# Designing a nanobody against the sulfurtransferase TusA

Target, bacterial sulfurtransferase TusA: MSYSVKKVLDLRGVECPMNIIIAKKELEKLSRGDVVKIIVDFPAAKEDVPRSLQRDGHKILSITDLRDFTEIFVQV

Starting nanobody binder, with both chains numbered sequentially: QVQLVESGGGLVQAEGSLRLSCLVSGDTISDNTIGWYRQAPGKQREFVARIVDDILIQYADSVRGRFTISKDNSKKTLYLQMGSLQPEDTAVYYCRLISNREYWGQGTQVTVSS

Modelled complex:
């Protein structure tokens, strides 16, 4: 349930495709095994961001929908 | 230990200018998200401006065109240049760093008189 997070990417207010672009660039700077918490609020982002990161070979650890935003935990 | 210390607040007349600084110790600001929030009396804390991982600068609509956010990574200092200040900009301004977790400063008071 709780992860040791290397980095938090707060992408609320960032629309596609910039949210995906930023997420991919920041994950490229990290080491395999690092855990990143990504926060998004646009409806499309909660589906598109994890799908795109998974396509790049990152592991989606969890996706949690909260009232006003979604938290996505990703392992590089 | 990560610390954020804001400075540069004060009393200024409407249409005036003010520059805020936020010194970060215990972490870097170059690969992180860092920004400014503010809280007016009796209101919720609101977003003002931020720099997302050296890639994107975002502003709240209410300050766009009047405020300019910038930073100096080597000095670990974030800046907010505030121009065309109005009484409704009166608030405590907070620095926020997002790295492995969220960190906040103690805030600096900005008061704009008419």
């Amino acid at each position: 349930m709780s992860y040791s997070v290397k980095k938090v990417l707060d992408l609320r207010g960032v629309e596609c495709p910039m949210n995906i672009i930023i997420a991919k660039k920041e994950l490229e700077k990290l080491s395999r095994g690092d855990v990143v918490k990504i926060i998004v609020d646009f409806p499309a982002a909660k589906e598109d961001v994890p799908r795109s990161l998974q396509r790049d070979g990152h592991k989606i650890l969890s996706i949690t929908d909260l009232r006003d935003f979604t938290e996505i935990f990703v392992q590089v | 230990q990560v610390q954020l210390v804001e400075s540069g607040g004060g009393l200024v007349q409407a249409e005036g200018s003010l520059r805020l600084s936020c010194l970060v110790s215990g972490d870097t600001i170059s690969d992180n998200t860092i920004g400014w929030y503010r809280q007016a009396p009796g209101k919720q804390r609101e977003f003002v401006a931020r720099i997302v991982d050296d890639i994107l600068i975002q502003y709240a609509d209410s300050v766009r065109g009047r405020f300019t956010i910038s930073k100096d990574n080597s000095k670990k200092t974030l800046y907010l240049q505030m121009g065309s200040l109005q009484p409704e900009d009166t608030a405590v301004y907070y620095c926020r760093l997002i790295s492995n977790r969220e960190y906040w400063g103690q805030g600096t008071q900005v008061t704009v008189s008419s």

Nothing here has been tested in the lab: the structures and all changes in binding are computed predictions.

## Variant 1: D53R+I55W

Q: In the binder's CDR2, Asp53 forms a salt bridge with target Lys7 and rests against the similarly charged Glu26, while Ile55 contacts target Ile22 and Lys25. What does D53R+I55W do?

A: Predicted binding is much weaker, so the starting design remains the running best. The variant has no reliable docked position. Two larger side chains may crowd the target's helix, but neither edit can be blamed individually.

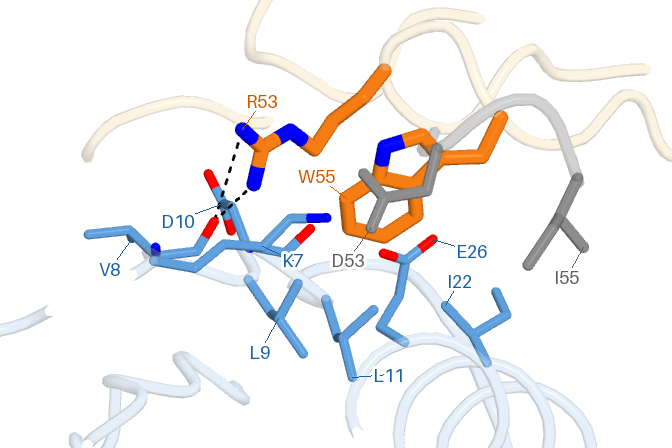
D53R+I55W near target Lys7, Ile22 and Glu26, with old side chains in gray, new ones in orange and target residues in blue. The close-ups each come from a single predicted structure, whose polar contacts are dashed; the description keeps to bonds found in a majority of the models.

## Variant 2: Q58M+I98V

Q: Binder Gln58 in CDR2 hydrogen-bonds to the backbone of target Gly13, and Ile98 in CDR3 lies against target Val8 and Asp10. How does Q58M+I98V fare?

A: It is predicted to bind better, and both edits join the running best. Met58 settles on the target's loop at Gly13 and Val14, while Val98 keeps the Val8 contact. Binder Arg50 loses its hydrogen bond to the Asp10 backbone. Nonpolar contact with the loop may outweigh the lost hydrogen bonds, though either edit could be responsible.

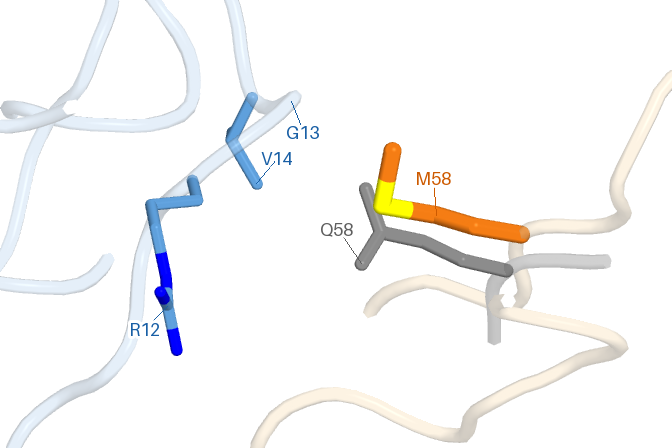
Q58M beside target Arg12, Gly13 and Val14.

## Variant 3: D31G+D53L

Q: In the running best, CDR1 Asp31 makes a backbone hydrogen bond to target Lys7 and a salt bridge with Lys29, but sits near Glu26. Binder Asp53 also rests against Glu26. What comes of D31G+D53L?

A: The pair is predicted to be beneficial and is carried forward. Gly31 keeps the backbone bond while giving up the salt bridge, Leu53 contacts target Leu9 and Glu26, and binder Arg50 regains its bond to the Asp10 backbone. Less repulsion from Glu26 and added hydrophobic contact are both plausible reasons, and this variant cannot separate them.

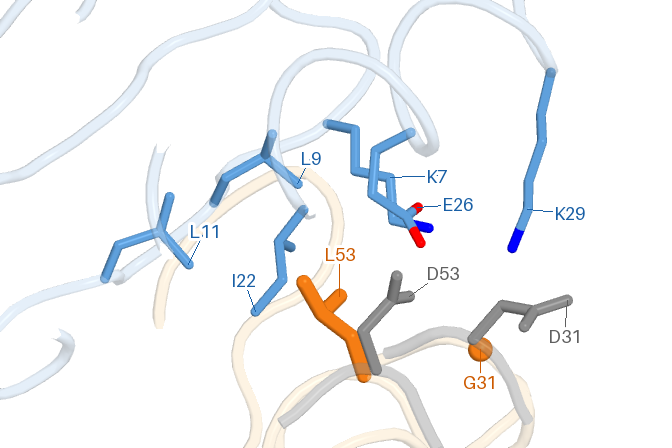
D31G+D53L with target Lys7, Leu9, Glu26 and Lys29.

## Variant 4: R50Y

Q: Binder Arg50 in CDR2 forms a salt bridge with target Asp10 and hydrogen-bonds to the backbone of Asp10 and Arg12. What happens with R50Y?

A: The variant is inferior by the score and is set aside. Tyr50 makes no lasting contact with the target. Arginine's positive tip can donate several hydrogen bonds at once, which a neutral aromatic ring probably cannot replace.

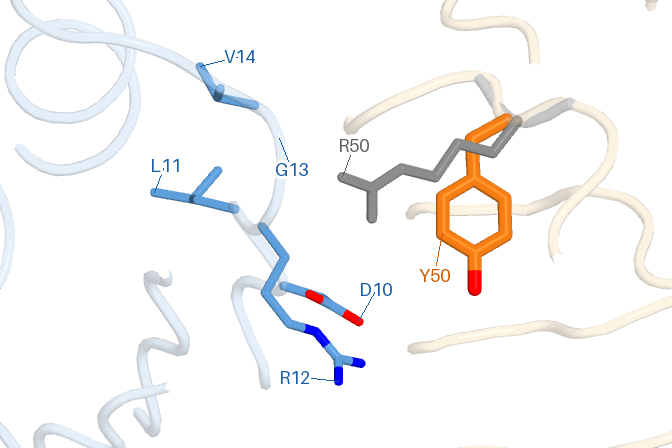
R50Y next to the target segment from Asp10 to Val14.

## Variant 5: G31D+R50Y

Q: Binder Gly31 holds target Lys7 through its backbone, and Arg50 engages target Asp10 and Arg12. What is the effect of G31D+R50Y?

A: It is predicted to bind far worse than the running best, and neither edit is kept. No dependable pose emerges. The drop exceeds that of R50Y alone, suggesting that Asp31 is a liability in this setting, perhaps because it returns negative charge to the neighborhood of target Glu26.

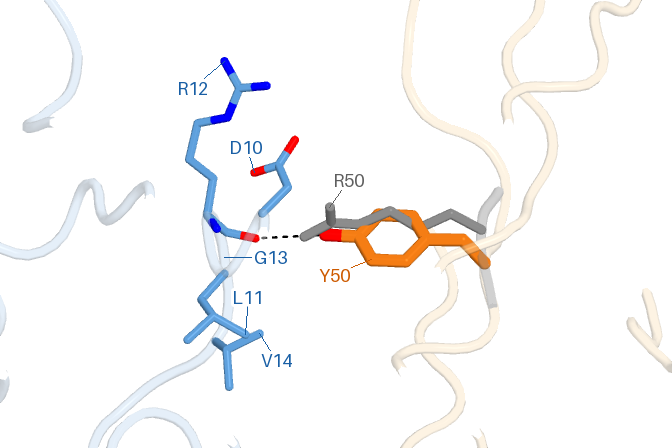
The R50Y edit of this variant, with target Asp10, Arg12 and their neighbors.

## Variant 6: I55R

Q: CDR2 Ile55 now touches only Ile22 on the target's helix. How does I55R change things?

A: Predicted binding becomes much stronger, and Arg55 enters the running best. It lies along target Ile22 and Lys25 and forms a salt bridge with Glu26, although it also approaches the positive Lys29. Arginine likely suits this site because its long stem preserves nonpolar contact while its tip reaches the acid. The gain comes even though binder Arg50 loses its salt bridge and backbone bond to Asp10, and binder Leu56 loses contact with Ile22.

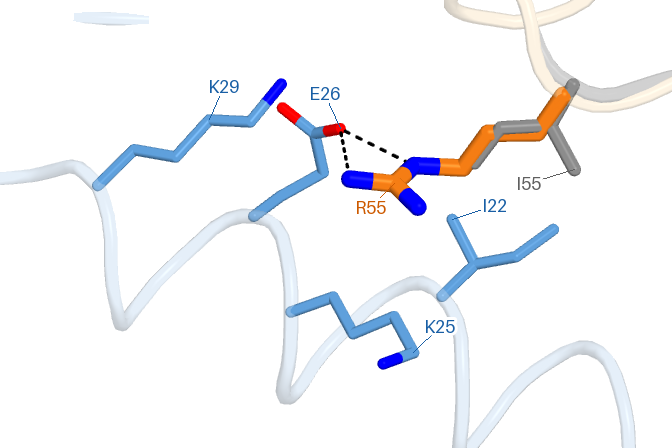
I55R with target Ile22, Lys25, Glu26 and Lys29.

## Variant 7: R96H

Q: Arg96 in the binder's CDR3 forms a salt bridge with target Asp10 and sits close to the positive Arg12. Where does R96H lead?

A: This edit is predicted to be helpful and is retained. His96 only grazes Asp10 and Arg12, but binder Arg50 recovers its salt bridge and backbone bond to Asp10 and also presses against it. A smaller, mostly neutral side chain probably eases repulsion from Arg12 and leaves Asp10 free for Arg50.

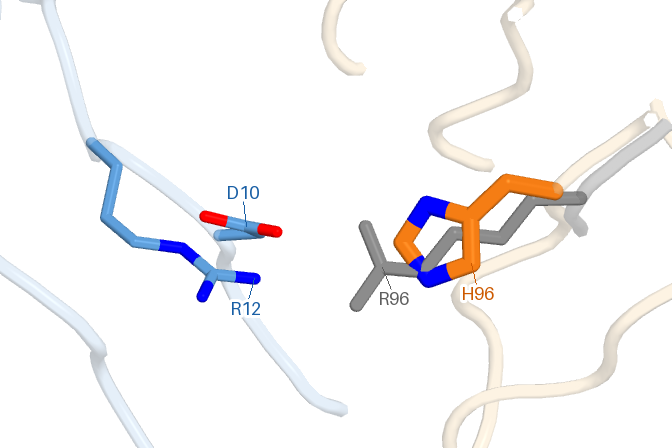
R96H beside target Asp10 and Arg12.

## Variant 8: N100W+E102Y

Q: In CDR3, Asn100 brushes the target from Val5 to Val8, while Glu102 forms a salt bridge with target Arg12 and lies near Asp10. What does N100W+E102Y bring?

A: The pair is predicted to be highly deleterious, so the running best stands. Trp100 makes only glancing contact despite its size. Tyr102 touches Val8 and hydrogen-bonds to Asp10, but the Arg12 salt bridge disappears, as does the contact that binder Val98 has by now made with Asp10. Losing the charge pair may be the main cost, though tryptophan could contribute.

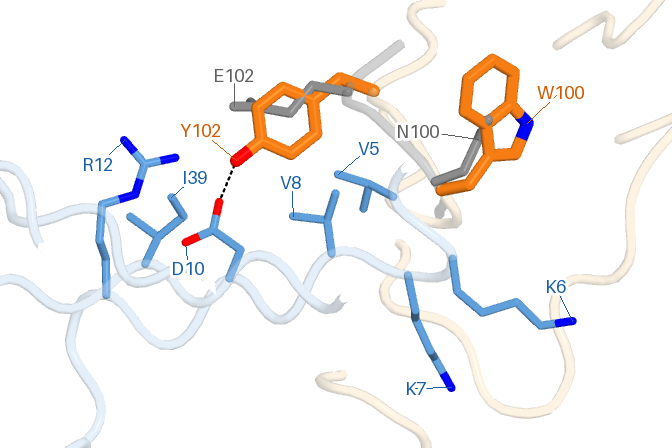
N100W+E102Y with target Val5 through Val8, Asp10 and Arg12.

## Variant 9: L53V

Q: Binder Leu53 rests on target Leu9 and Glu26. How does L53V compare?

A: Predicted binding is weaker, and leucine stays. Val53 still touches Glu26 but no longer meets Leu9. Valine is one carbon shorter, so the likely lesson is that this position needs reach as well as hydrophobic character.

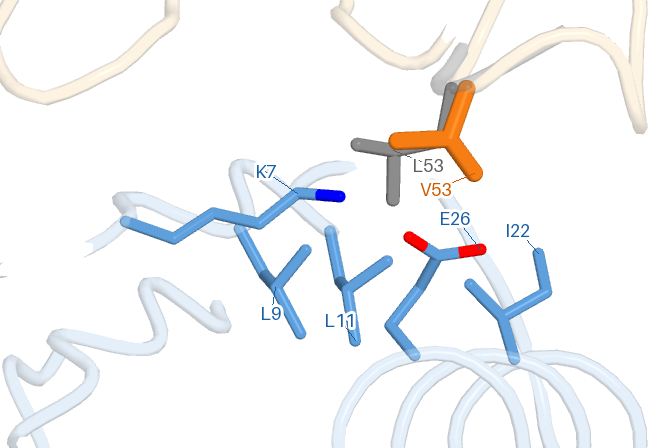
L53V among target Leu9, Leu11, Ile22 and Glu26.

## Variant 10: E102R

Q: Binder Glu102 pairs with target Arg12 while lying close to the negative Asp10. What follows from reversing its charge with E102R?

A: The variant is far inferior by the score and is dropped. Arg102 sits near Arg12 and gains no salt bridge with Asp10, so attraction appears to turn into repulsion. Together with the Tyr102 variant, this suggests that Arg12 is the partner that matters here.

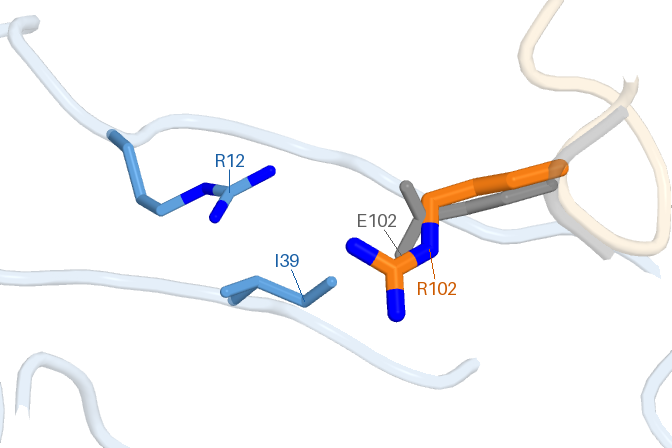
E102R with target Arg12 and Ile39.

## Variant 11: L53F+M58K

Q: Binder Leu53 contacts target Leu9 and Glu26, and Met58 covers target Gly13 and Val14. What results from L53F+M58K?

A: It is predicted to bind much worse, leaving the running best unchanged. Phe53 touches Leu11 and Ile22 as well as Leu9 and Glu26, while Lys58 swaps nonpolar contact for a hydrogen bond to the Gly13 backbone. Meanwhile, binder Arg55 loses its Glu26 salt bridge and Arg50 loses part of its hold on Asp10. The ring may displace its neighbors, or lysine may suit the loop poorly. Either way, broader contact at one position does not ensure a better interface.

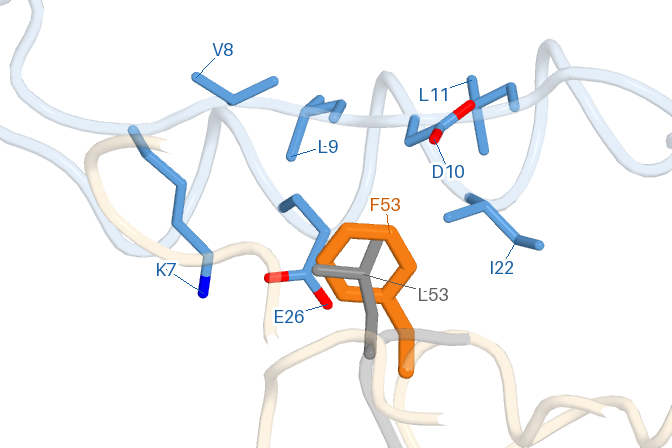
The L53F edit with target Leu9, Leu11, Ile22 and Glu26.

## Variant 12: V98T

Q: Binder Val98 sits against Val8 and Asp10 on the target's strand. What does the similarly shaped threonine of V98T do?

A: The edit is predicted to be harmful and is not adopted. Thr98 keeps both contacts and adds a hydrogen bond to Asp10. Binder Thr33 now touches Asp10, while Arg50 fits less closely against it. The new bond may not repay the cost of removing water from a hydroxyl beside the nonpolar Val8.

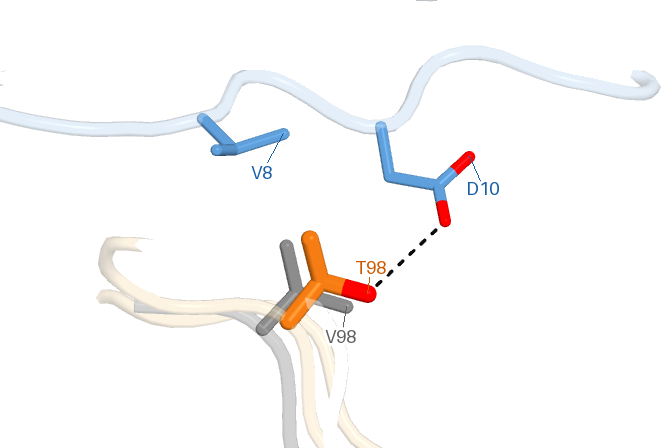
V98T against target Val8 and Asp10.

## Variant 13: S30E+L53N

Q: CDR1 Ser30 has no consistent contact with the target, whereas binder Leu53 meets Leu9 and Glu26. How does S30E+L53N turn out?

A: Predicted binding is far weaker, and both edits are discarded. Glu30 also stays out of steady contact, and Asn53 touches Glu26 without Leu9. Losing that hydrophobic contact would fit the L53V result, although an effect from the added negative charge cannot be excluded.

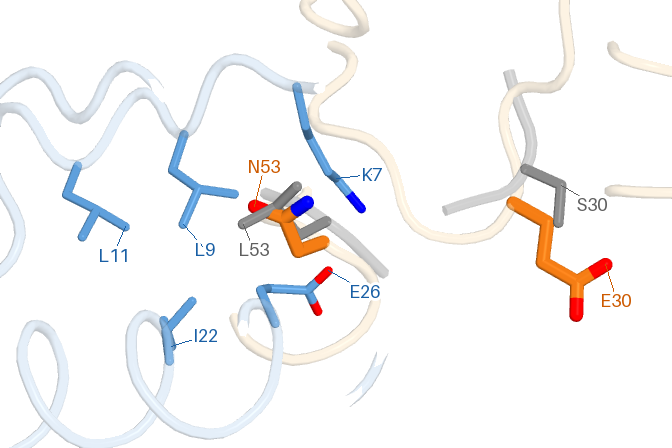
S30E+L53N with target Lys7, Leu9, Ile22 and Glu26.

## Variant 14: R50E

Q: Binder Arg50 lies against target Asp10, pairs with its charge and bonds to the backbone of Asp10 and Arg12. What is predicted for R50E?

A: The change is predicted to be severely deleterious, so arginine remains. The variant cannot be placed on the target with confidence. Glutamate would probably repel Asp10, and it cannot donate hydrogen bonds to backbone carbonyls.

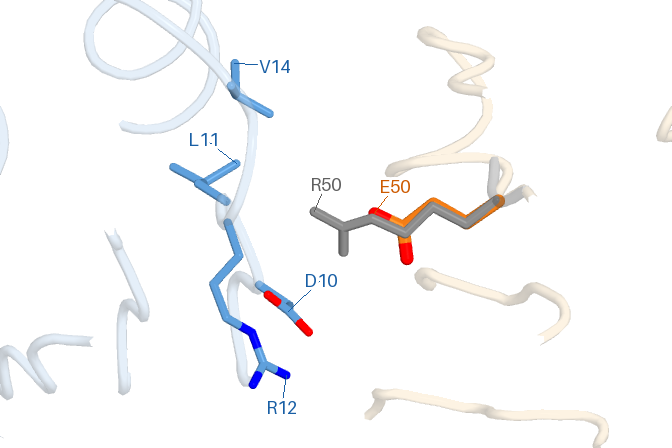
R50E overlaid on the running best's pose, near target Asp10 and Arg12.

## Variant 15: L56Y

Q: Leu56 in the binder's CDR2 contacts target Val14. What happens with L56Y?

A: It is predicted to bind far worse and is not carried forward. Tyr56 leaves Val14 for target Met18 and Ile22, while binder Arg55 loses its Ile22 contact and its Glu26 salt bridge. The larger ring seems to intrude on the surface Arg55 uses, disturbing a valuable neighbor.

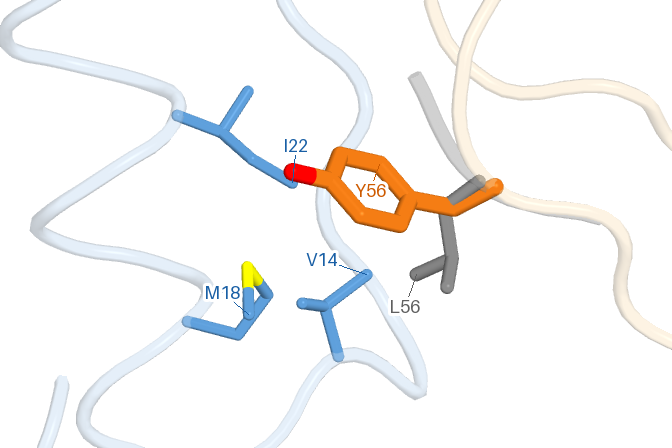
L56Y with target Val14, Met18 and Ile22.

## Variant 16: R50Q

Q: Binder Arg50 holds target Asp10 by charge and close contact, and the Asp10 and Arg12 backbone by hydrogen bonds. How does R50Q, a neutral polar replacement, perform?

A: The variant is much inferior by the score, and the running best is kept. Again, no convincing pose is found. Glutamine can donate hydrogen bonds but is shorter and uncharged. Alongside the tyrosine and glutamate results, this suggests that the site depends on arginine's combination of charge, reach and hydrogen bonding.

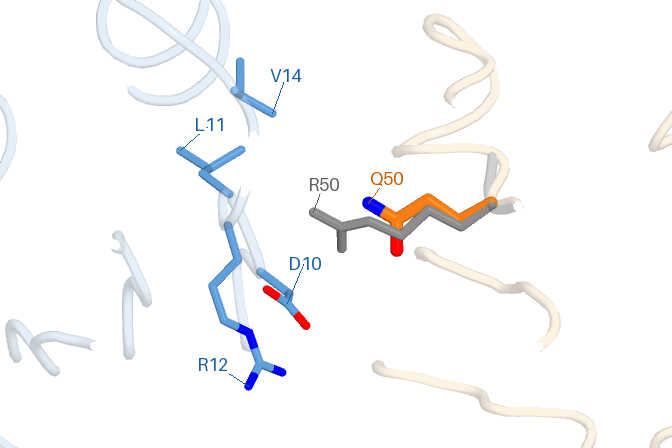
R50Q overlaid on the running best's pose, near target Asp10 and Arg12.

## The final design

The best design overall is variant 7, which carries D31G+D53L+I55R+Q58M+R96H+I98V. It is predicted to bind far better than the starting nanobody, with a confidently modelled interface.

Final sequence: QVQLVESGGGLVQAEGSLRLSCLVSGDTISGNTIGWYRQAPGKQREFVARIVLDRLIMYADSVRGRFTISKDNSKKTLYLQMGSLQPEDTAVYYCHLVSNREYWGQGTQVTVSS

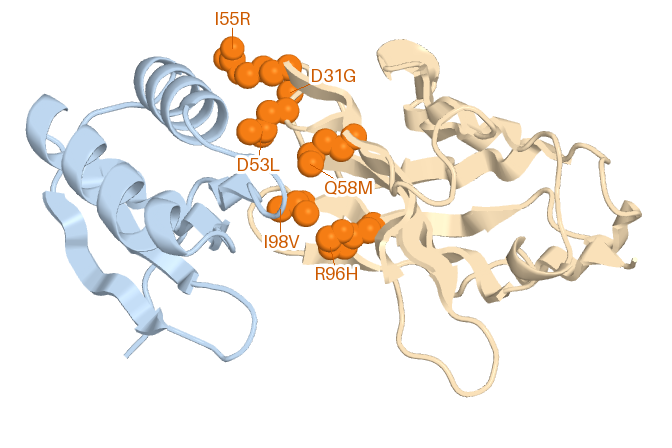
The whole final complex, with the target in pale blue, the binder in pale orange and side chains that differ from the start as orange spheres.

## What TusA wants from a binder

Around target Asp10 and Arg12, the predictions favor a specific arrangement of charges: binder Arg50 for Asp10 and the nearby backbone, Glu102 for Arg12, and histidine over a second arginine at 96. At the target's helix, they strongly favor binder Arg55, which rests on Ile22 and Lys25 and pairs with Glu26.

Elsewhere, they favor moderately sized nonpolar side chains on the binder: Leu53 reaching target Leu9, Leu56 on Val14, and Val98 on Val8. Met58 over Gly13 and Val14 also fits this pattern, though it was never tested alone. Binder Gly31 and Ser99 add backbone hydrogen bonds to target Lys7 and Val8.

The predictions argue against replacing Arg50, putting positive charge near target Arg12, restoring an acid at binder position 31, shortening Leu53 or making position 98 polar. Every variant that introduced a large aromatic residue scored worse, although several carried other edits too. Above all, they favor side chains that leave the salt bridges of Arg50, Arg55 and Glu102 in place together.